# Fitting an antibody to a fungal IBR domain-containing protein

The target is an IBR domain-containing protein from Dikarya, possibly just one domain of it.

Target sequence: MSAASVEVNDGVFCAEHLREVCDDCNADFREENDSFYGFDTAERDPIICPPTSLNGDGAYECKKHHNWTCIQCFSWKKQIVKARRAAKETGT

The site includes a helix bearing E32, S35, F36 and Y37, the following loop from G38 to D40, and a basic helix bearing K77, K78, V81 and R85. Nearby lie E7, D10 and V12.

The binder is an antibody Fv, numbered sequentially along each chain.

Starting design: VH: QVQLQQSGAEVKKPGESLKISCEASGYDFDDYQIGWVRQMPGKGLEWMGIIDAYADYIRYSPPFQGQVTITADRSITTAYLEWSSLKASDTAMYYCARLSYTRGNPVFDPWGQGTLVTVSS VL: DIQMTQSPDSLAVSLGERATINCESSQTLFKEIRQANYLAWYQQKPGQPPKLLISWASTRASGVPDRFSGSGSGTSFTLTISSLQAEDVAVYYCQQTLKIPFTFGQGTRLEIK

Folding the sequences together gives this model.
């Protein structure tokens, strides 16, 4: 019943499409990704997983640097904080 | 070396204001949250609240909401705990601690050395 | 809010003997999506700040002796000291970090019998 998920450098995404929020998979991982960095839940835009490839050990690597722990490509906290600020400013 | 250095002990009277500090070093201050913990004399640990200075994110445990103010200054990598009007019941040891979530492991490590606050008439 | 209850409140154990401290949470601390329990143990020796001992219910922090072990899952957790040393005299706290507020147990005072 719950959507299958994968971790990309601690970020959680749907297994099939690597989306944080996926209508096709009926999945929303924003609460999980917020909580990982110590935040309560916010109705923010989803973070974006960059292009990846699966390595021989089953870890997702960024395509740009071939690095499964890439600080540049997998900067989830920075995306989350930006999206949380944007949601706050639209004030609905 | 990751360190949290707290300001020195304080002796105050009821009604006075106070702001104590927790200066972080040895890591990127923007990457982690700072929490504050109270320990009343002879008592256990009480989580007071947390600040993410990068995110401008502050949350309090309910008993402390409206009783204290948590702030930070990113330019000097310092978190603060402030009372506008101290009470005798504020007498306690106050610790700051860094919330570490490396590899998804949210724990408080390291801790500051503590700041003893004594409020007496 | 998740309440954390430790037992016993205090205990005395002979040097070299086993000490066992329990921690119960009012809600499960197991997060399915991460396959982990959001429970930590801290040691506070007299006159010192708390020190991290165990994370994720069972993972020893760097520099923590092998005699310290954590176990349990869901709502029931145990800290075990397999052979008590004199320097282990302290108050021990569990803490959940699943949901704000990140509550502590009330503490367990460990003394030498």
């Amino acid at each position: 019943m719950s959507a299958a998920s994968v971790e990309v450098n601690d970020g959680v995404f749907c297994a099939e499409h690597l989306r944080e929020v996926c209508d096709d998979c009926n999945a929303d991982f924003r609460e999980e990704n917020d909580s990982f960095y110590g935040f309560d839940t916010a109705e923010r835009d989803p973070i974006i997983c960059p292009p990846t490839s699966l390595n021989g050990d089953g870890a997702y690597e960024c395509k740009k640097h071939h690095n499964w722990t890439c600080i540049q490509c997998f900067s989830w906290k920075k995306q989350i904080v930006k999206a949380r600020r944007a949601a706050k400013e639209t004030g609905t | 070396q990751v360190q949290l250095q707290q300001s020195g002990a304080e002796v105050k009277k009821p009604g006075e204001s106070l702001k104590i500090s927790c200066e972080a070093s040895g890591y990127d201050f923007d990457d982690y949250q700072i929490g504050w913990v109270r320990q009343m004399p002879g008592k256990g640990l009480e989580w007071m609240g947390i600040i993410d200075a990068y995110a401008d994110y502050i949350r309090y445990s309910p008993p402390f909401q409206g009783q204290v103010t948590i702030t930070a200054d990113r330019s000097i990598t310092t978190a603060y705990l402030e009372w506008s009007s101290l009470k005798a019941s504020d007498t306690a040891m106050y610790y700051c601690a860094r919330l570490s979530y490396t590899r998804g492991n949210p724990v408080f490590d390291p801790w500051g050395q503590g700041t003893l606050v004594t409020v007496s008439s | 809010d998740i309440q954390m209850t430790q037992s016993p409140d205090s205990l005395a154990v002979s040097l070299g003997e086993r000490a066992t401290i329990n921690c119960e949470s009012s809600q499960t601390l197991f997060k399915e999506i991460r396959q982990a329990n959001y429970l930590a143990w801290y040691q506070q020796k007299p006159g010192q700040p708390p020190k991290l001992l165990i994370s994720w219910a069972s993972t020893r922090a760097s520099g923590v002796p092998d005699r310290f072990s954590g176990s349990g899952s869901g709502t029931s957790f145990t800290l075990t000291i397999s052979s008590l040393q004199a320097e282990d005299v302290a108050v021990y706290y569990c803490q959940q970090t699943l949901k704000i507020p990140f509550t502590f147990g009330q503490g367990t005072r460990l003394e030498i019998k």

Every structure and binding outcome here comes from computation rather than experiment. Each step modifies the best design so far and is compared with it, and substitutions carry forward only where stated.

## CDR-H2 and its surroundings

Heavy-chain A55 rests against target F39 and V81. What happens to binding in the A55L variant? It likely goes down sharply. Leucine keeps both contacts and reaches target R84, but heavy-chain Q33 loses its hold on target G38. The extra bulk probably nudges the binder out of register.

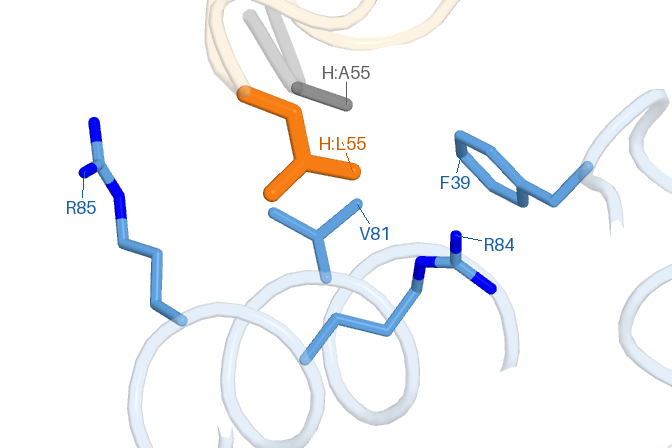
Heavy-chain A55L near target F39, V81, R84 and R85, with the old side chain gray, the new one orange and the target blue. Each close-up shows one of several predicted models, with close polar atoms joined by dashes; the discussion ignores those that don't recur across predictions.

Heavy-chain Y57 hydrogen-bonds to the target backbone at G38 and D40, while light-chain R34 forms salt bridges with target E7 and E32. Would heavy-chain Y57F/light-chain R34Y hurt how this binder sticks? Yes, it is predicted to hurt badly. Both new rings make packing contacts, but those hydrogen bonds and salt bridges vanish. Either loss could be responsible.

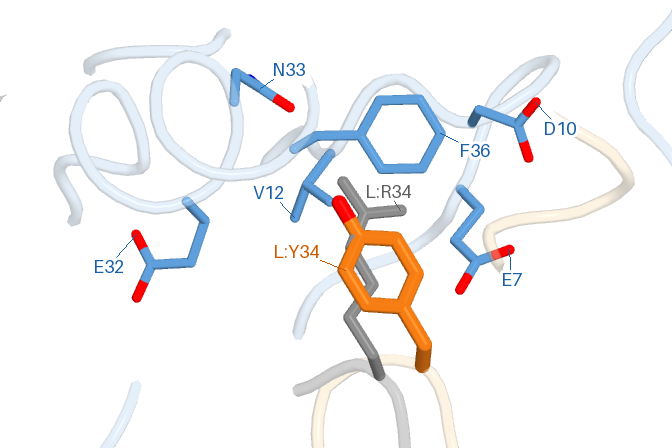
Light-chain R34Y near target E7, D10, V12, E32 and F36.

Heavy-chain Y54 lies against target V81, and its backbone hydrogen-bonds to target R85. Is binding preserved, improved or reduced following Y54F? Preserved, in the model. Phenylalanine retains both interactions and also meets target K78, so the hydroxyl appears dispensable. The best design so far keeps its tyrosine.

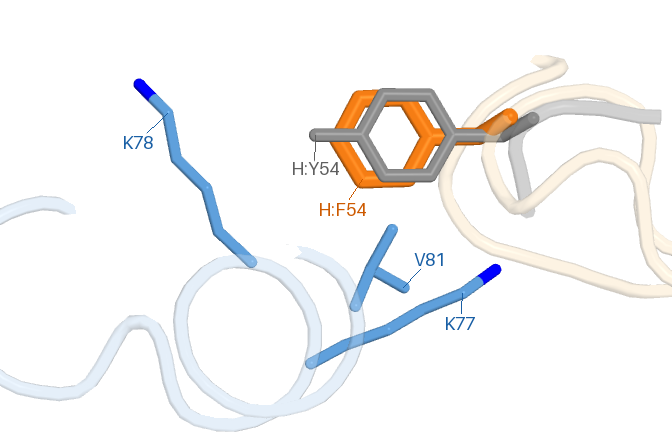
Heavy-chain Y54F near target K77, K78 and V81.

Heavy-chain Y57 also leans on target F39 and D40, and heavy-chain R59 pairs with D40, though close to the like-charged target R84. What happens to binding with Y57N/R59P? It likely falls steeply. The complex cannot be modelled with confidence, so the new contacts are unknown. Losing a ring, losing a charge or distorting the backbone with proline could each contribute.

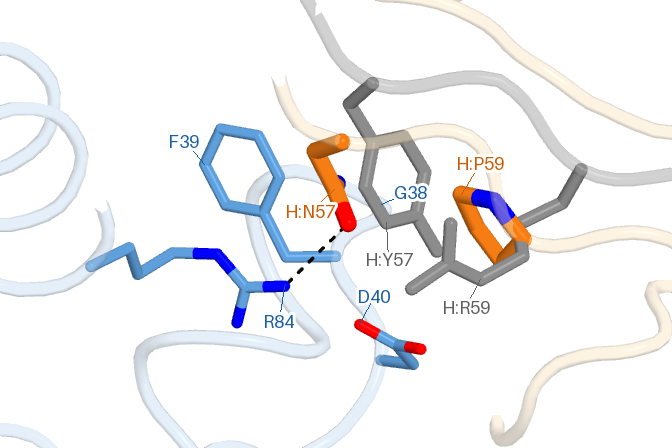
Heavy-chain Y57N/R59P with target G38, F39, D40 and R84.

## Around target F36 and K77

Heavy-chain R103 only grazes target D10 and F36. Would R103T weaken binding? No, it likely has no real effect. Threonine makes no lasting contact, and the arginine apparently offers little to lose in this design. R103 stays.

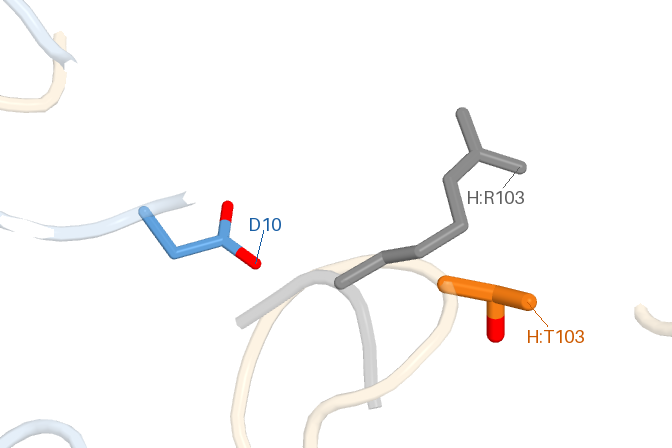
Heavy-chain R103T near target D10.

Heavy-chain D52 touches target F39 and forms a salt bridge with K77, while light-chain Y38 brushes target E32. Is binding preserved, improved or reduced following heavy-chain D52N/light-chain Y38W? The prediction is reduced binding. Tryptophan settles against target S35 and F36, but asparagine has no stable partner. The missing salt bridge is a plausible cause, although the substitutions are not tested separately.

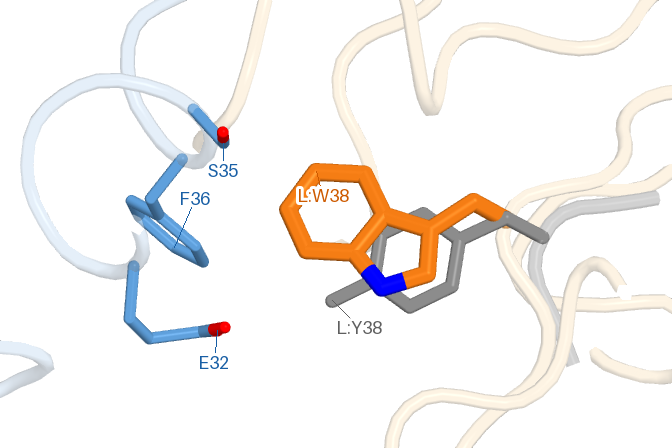
Light-chain Y38W near target E32, S35 and F36.

Heavy-chain Y32 skims target K77, and heavy-chain P106 makes no consistent contact. What happens to binding in the Y32D/P106H variant? It likely goes up, and both substitutions carry forward. Aspartate remains marginal, whereas histidine packs against target F36 and hydrogen-bonds to its backbone. That new foothold may explain the gain, but this step cannot divide the credit.

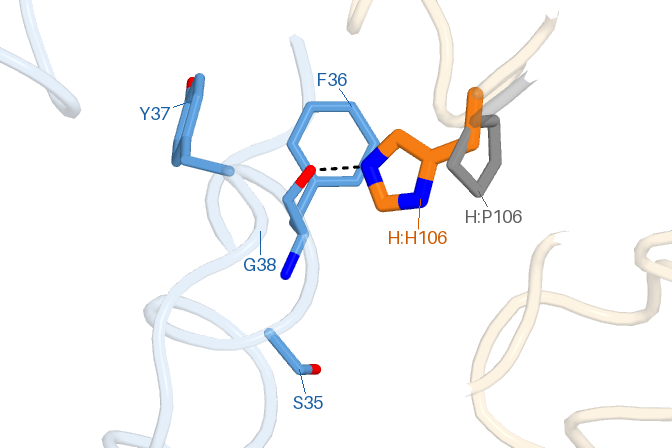
Heavy-chain P106H near target S35, F36, Y37 and G38.

## CDR-L1 and the acidic patch

Light-chain R34 bridges target E7 and E32 and hydrogen-bonds to the D10 backbone. Would R34F hurt binding? Yes, it is expected to. Phenylalanine lies against target E7 and V12 without those polar bonds, and light-chain K31 loses its own salt bridge to E32. A neutral ring seems a poor match for this acidic surface.

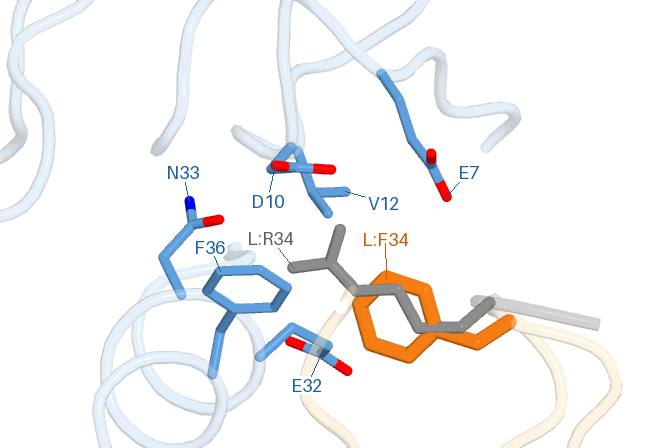
Light-chain R34F near target E7, D10, V12, E32 and F36.

Light-chain K31 forms a salt bridge with target E32 and a hydrogen bond with S35. Is binding preserved, improved or reduced following K31Y? Greatly reduced, by prediction. Tyrosine merely rests on E32, and light-chain R34 lets go of that glutamate too. The two positive side chains may hold each other's contacts in place.

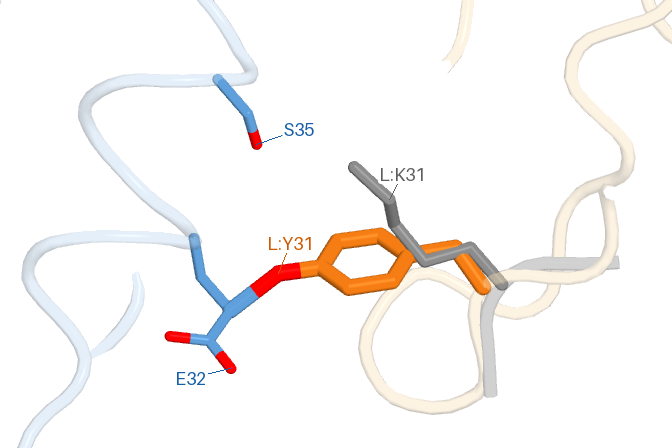
Light-chain K31Y near target E32 and S35.

## Across the heavy-chain loops

Heavy-chain Y57 still lies along target F39 and D40, bonding to the loop's backbone. What happens to binding with Y57W? It likely rises, and the tryptophan is kept. It gives up the hydrogen bonds and covers target G38 and F39, while heavy-chain D28 and D31 gain salt bridges to target K78. Its broad ring may suit the flat surface beside glycine. Similar contacts appear with Y57F/R34Y, which hints that R34Y is the costly member of that pair.

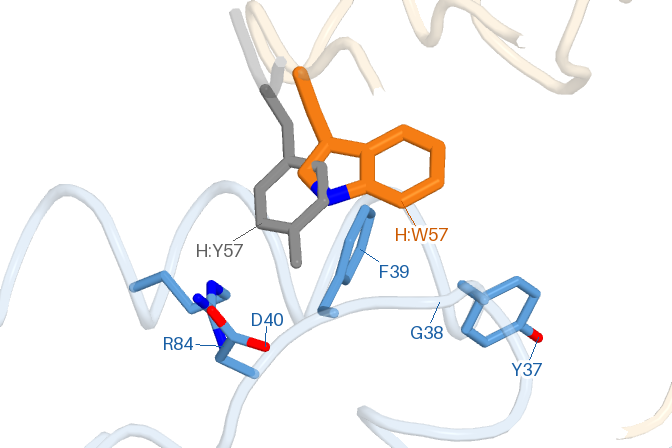
Heavy-chain Y57W near target Y37, G38, F39 and D40.

Heavy-chain D32 makes only glancing contact with target K77. Would D32Y, which restores the original residue, hurt binding? No, it should actually help, and it carries forward. Tyrosine just brushes target I71 and K77, and heavy-chain D31 gains contact with I71 but loses a hydrogen bond to K77. These shifts do not clearly explain the gain, but the result points to P106H as the useful half of Y32D/P106H.

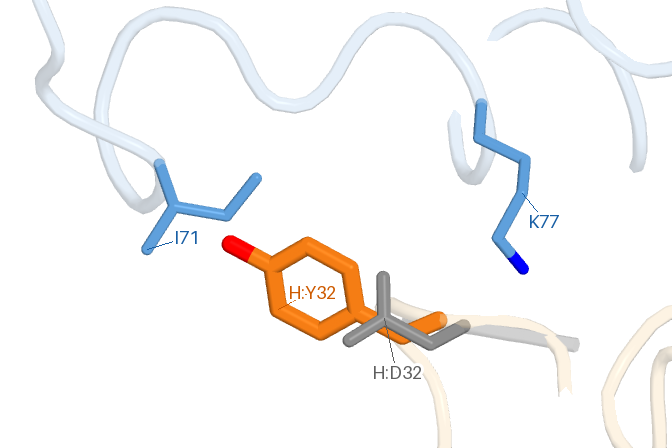
Heavy-chain D32Y near target I71 and K77.

Heavy-chain G104 hydrogen-bonds through its backbone to target D10. Is binding preserved, improved or reduced following G104R? It is predicted to be preserved. Arginine trades that bond for packing against target W68, and neighbouring R103 shifts from target T69 toward E7 and N9. Gains and losses seem to cancel, and glycine stays.

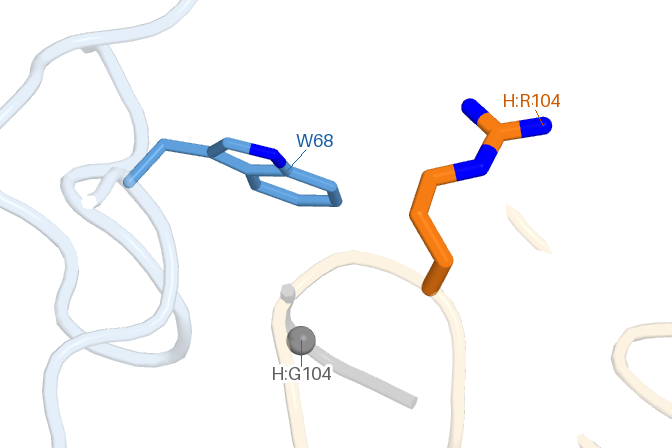
Heavy-chain G104R near target W68, with the old binder laid onto the new pose.

Heavy-chain H106 packs against and hydrogen-bonds to target F36, which light-chain Y38 touches lightly. What happens to binding in the heavy-chain H106F/light-chain Y38L variant? It likely drops a long way. Phenylalanine keeps the packing but cannot donate the hydrogen bond, and leucine makes no stable contact. The bond may matter, though the light-chain substitution could share the blame.

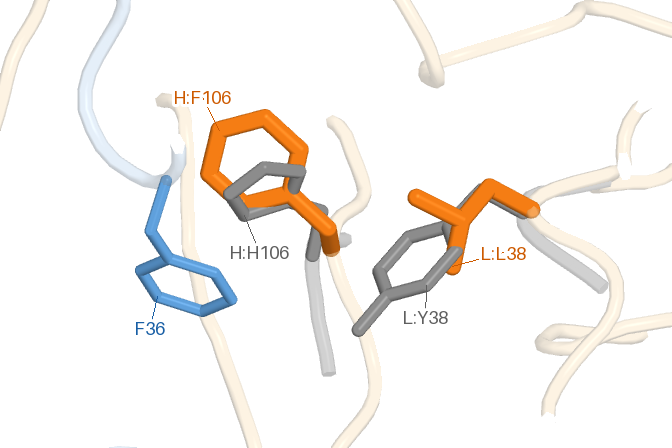
Heavy-chain H106F/light-chain Y38L near target F36.

## The nonpolar surfaces and their edges

Light-chain R34 rests on target V12 and F36 as well as pairing with E7 and E32. Would R34M hurt binding? Yes, the model says it would. Methionine reaches target E7 and F36 but forms no salt bridges. Since a flexible neutral chain also falls short, arginine's charge and hydrogen bonding probably matter more than its shape alone.

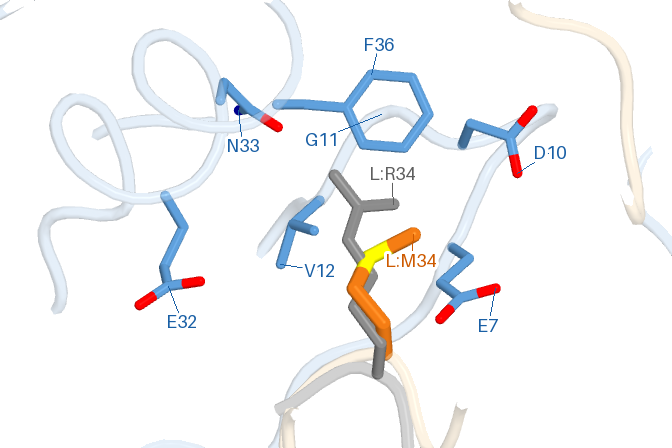
Light-chain R34M near target E7, D10, V12, E32 and F36.

Heavy-chain Y101 lies against target F36 and Y37, and light-chain I33 against target V12, F29 and E32. Is binding preserved, improved or reduced following heavy-chain Y101L/light-chain I33L? Likely reduced. Each leucine touches the same residues as its predecessor, so the contacts do not explain the decline. One or both may fit less snugly.

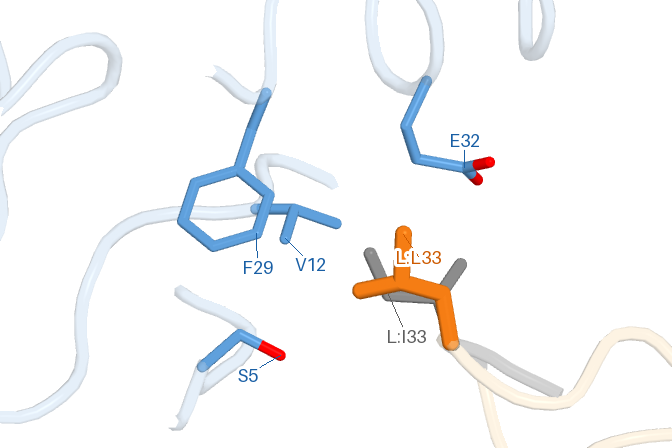
Light-chain I33L near target S5, V12, F29 and E32.

Heavy-chain Y32 sits loosely beside target I71 and K77, and heavy-chain A55 meets target F39 and V81. What happens to binding with Y32W/A55S? It likely goes down. Tryptophan packs against I71, but serine loses F39, and the salt bridge from heavy-chain D56 to target R85 disappears. A hydroxyl may be unwelcome in this nonpolar spot, though tryptophan's part is unresolved.

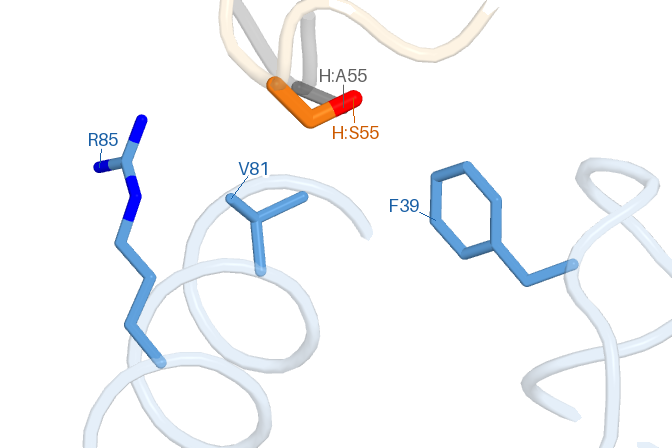
Heavy-chain A55S near target F39, V81 and R85.

Heavy-chain Q33 hydrogen-bonds to the backbone of target Y37. Would Q33W hurt binding? Yes, the predicted loss is large. Tryptophan presses against Y37 and G38 without that bond, and heavy-chain A55 parts from target V81. The ring is probably too bulky here.

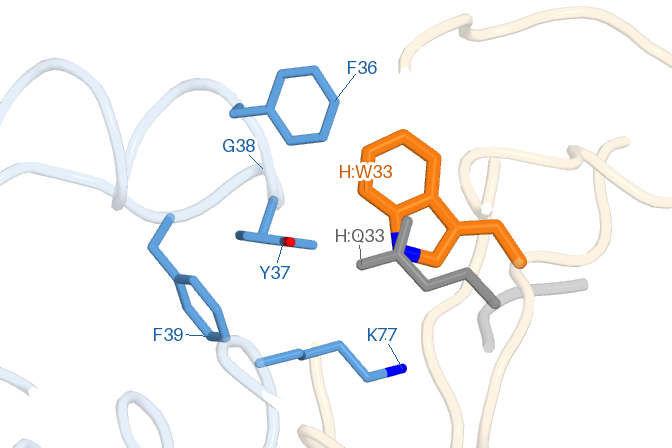
Heavy-chain Q33W near target F36, Y37, G38 and F39.

Heavy-chain A55 remains tucked against target F39 and V81. Is binding preserved, improved or reduced following A55I? Strongly reduced, as computed. Isoleucine touches both residues, but heavy-chain D56 loses its salt bridge to target R85 and heavy-chain D52 no longer packs against target K77. As with leucine, a larger side chain seems to disturb the surrounding fit.

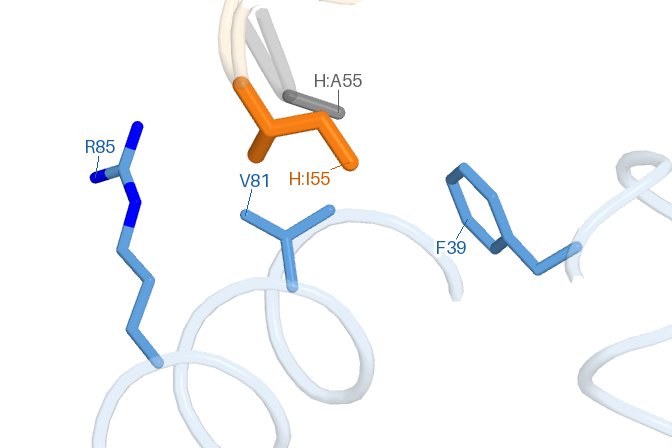
Heavy-chain A55I near target F39, V81 and R85.

## The whole interface

The best design overall differs from the start by heavy-chain Y57W/P106H. It is predicted to bind far better, with a confidently modelled interface.

Final design: VH: QVQLQQSGAEVKKPGESLKISCEASGYDFDDYQIGWVRQMPGKGLEWMGIIDAYADWIRYSPPFQGQVTITADRSITTAYLEWSSLKASDTAMYYCARLSYTRGNHVFDPWGQGTLVTVSS VL: DIQMTQSPDSLAVSLGERATINCESSQTLFKEIRQANYLAWYQQKPGQPPKLLISWASTRASGVPDRFSGSGSGTSFTLTISSLQAEDVAVYYCQQTLKIPFTFGQGTRLEIK

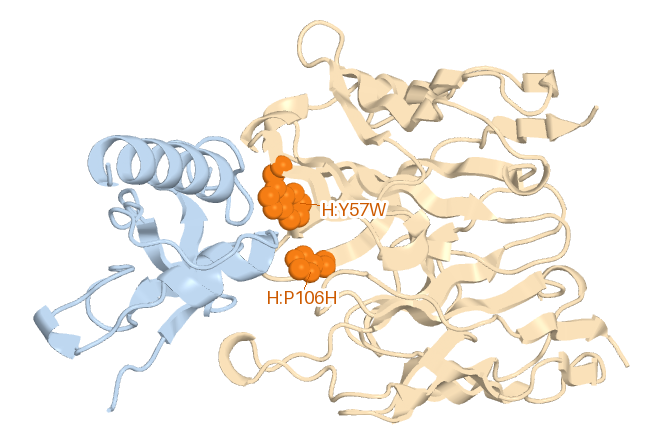
The final complex, with the target pale blue, the binder pale orange and the side chains that differ from the start as orange spheres.

The predictions favor matching the target's charges. Light-chain K31 and R34 supply positive groups to target E32 and E7, and neutral replacements at either position lower predicted binding. Heavy-chain aspartates 28, 31, 52 and 56 face target K77, K78 and R85, and heavy-chain R59 pairs with target D40, although none of these is tested alone.

Between the charged patches, the models favor tryptophan at heavy-chain 57 over target G38 and F39, and histidine at heavy-chain 106 to both pack against and hydrogen-bond with target F36. On the heavy chain they also prefer a small alanine at 55, glutamine at 33 and tyrosine over aspartate at 32. Evidence for heavy-chain Y101 and light-chain I33 comes only from their joint replacement, while heavy-chain 54, 103 and 104 tolerate the substitutions tried. The changes to avoid, by these predictions, are added bulk at heavy-chain 33 or 55 and the loss of positive charge opposite the acidic patch.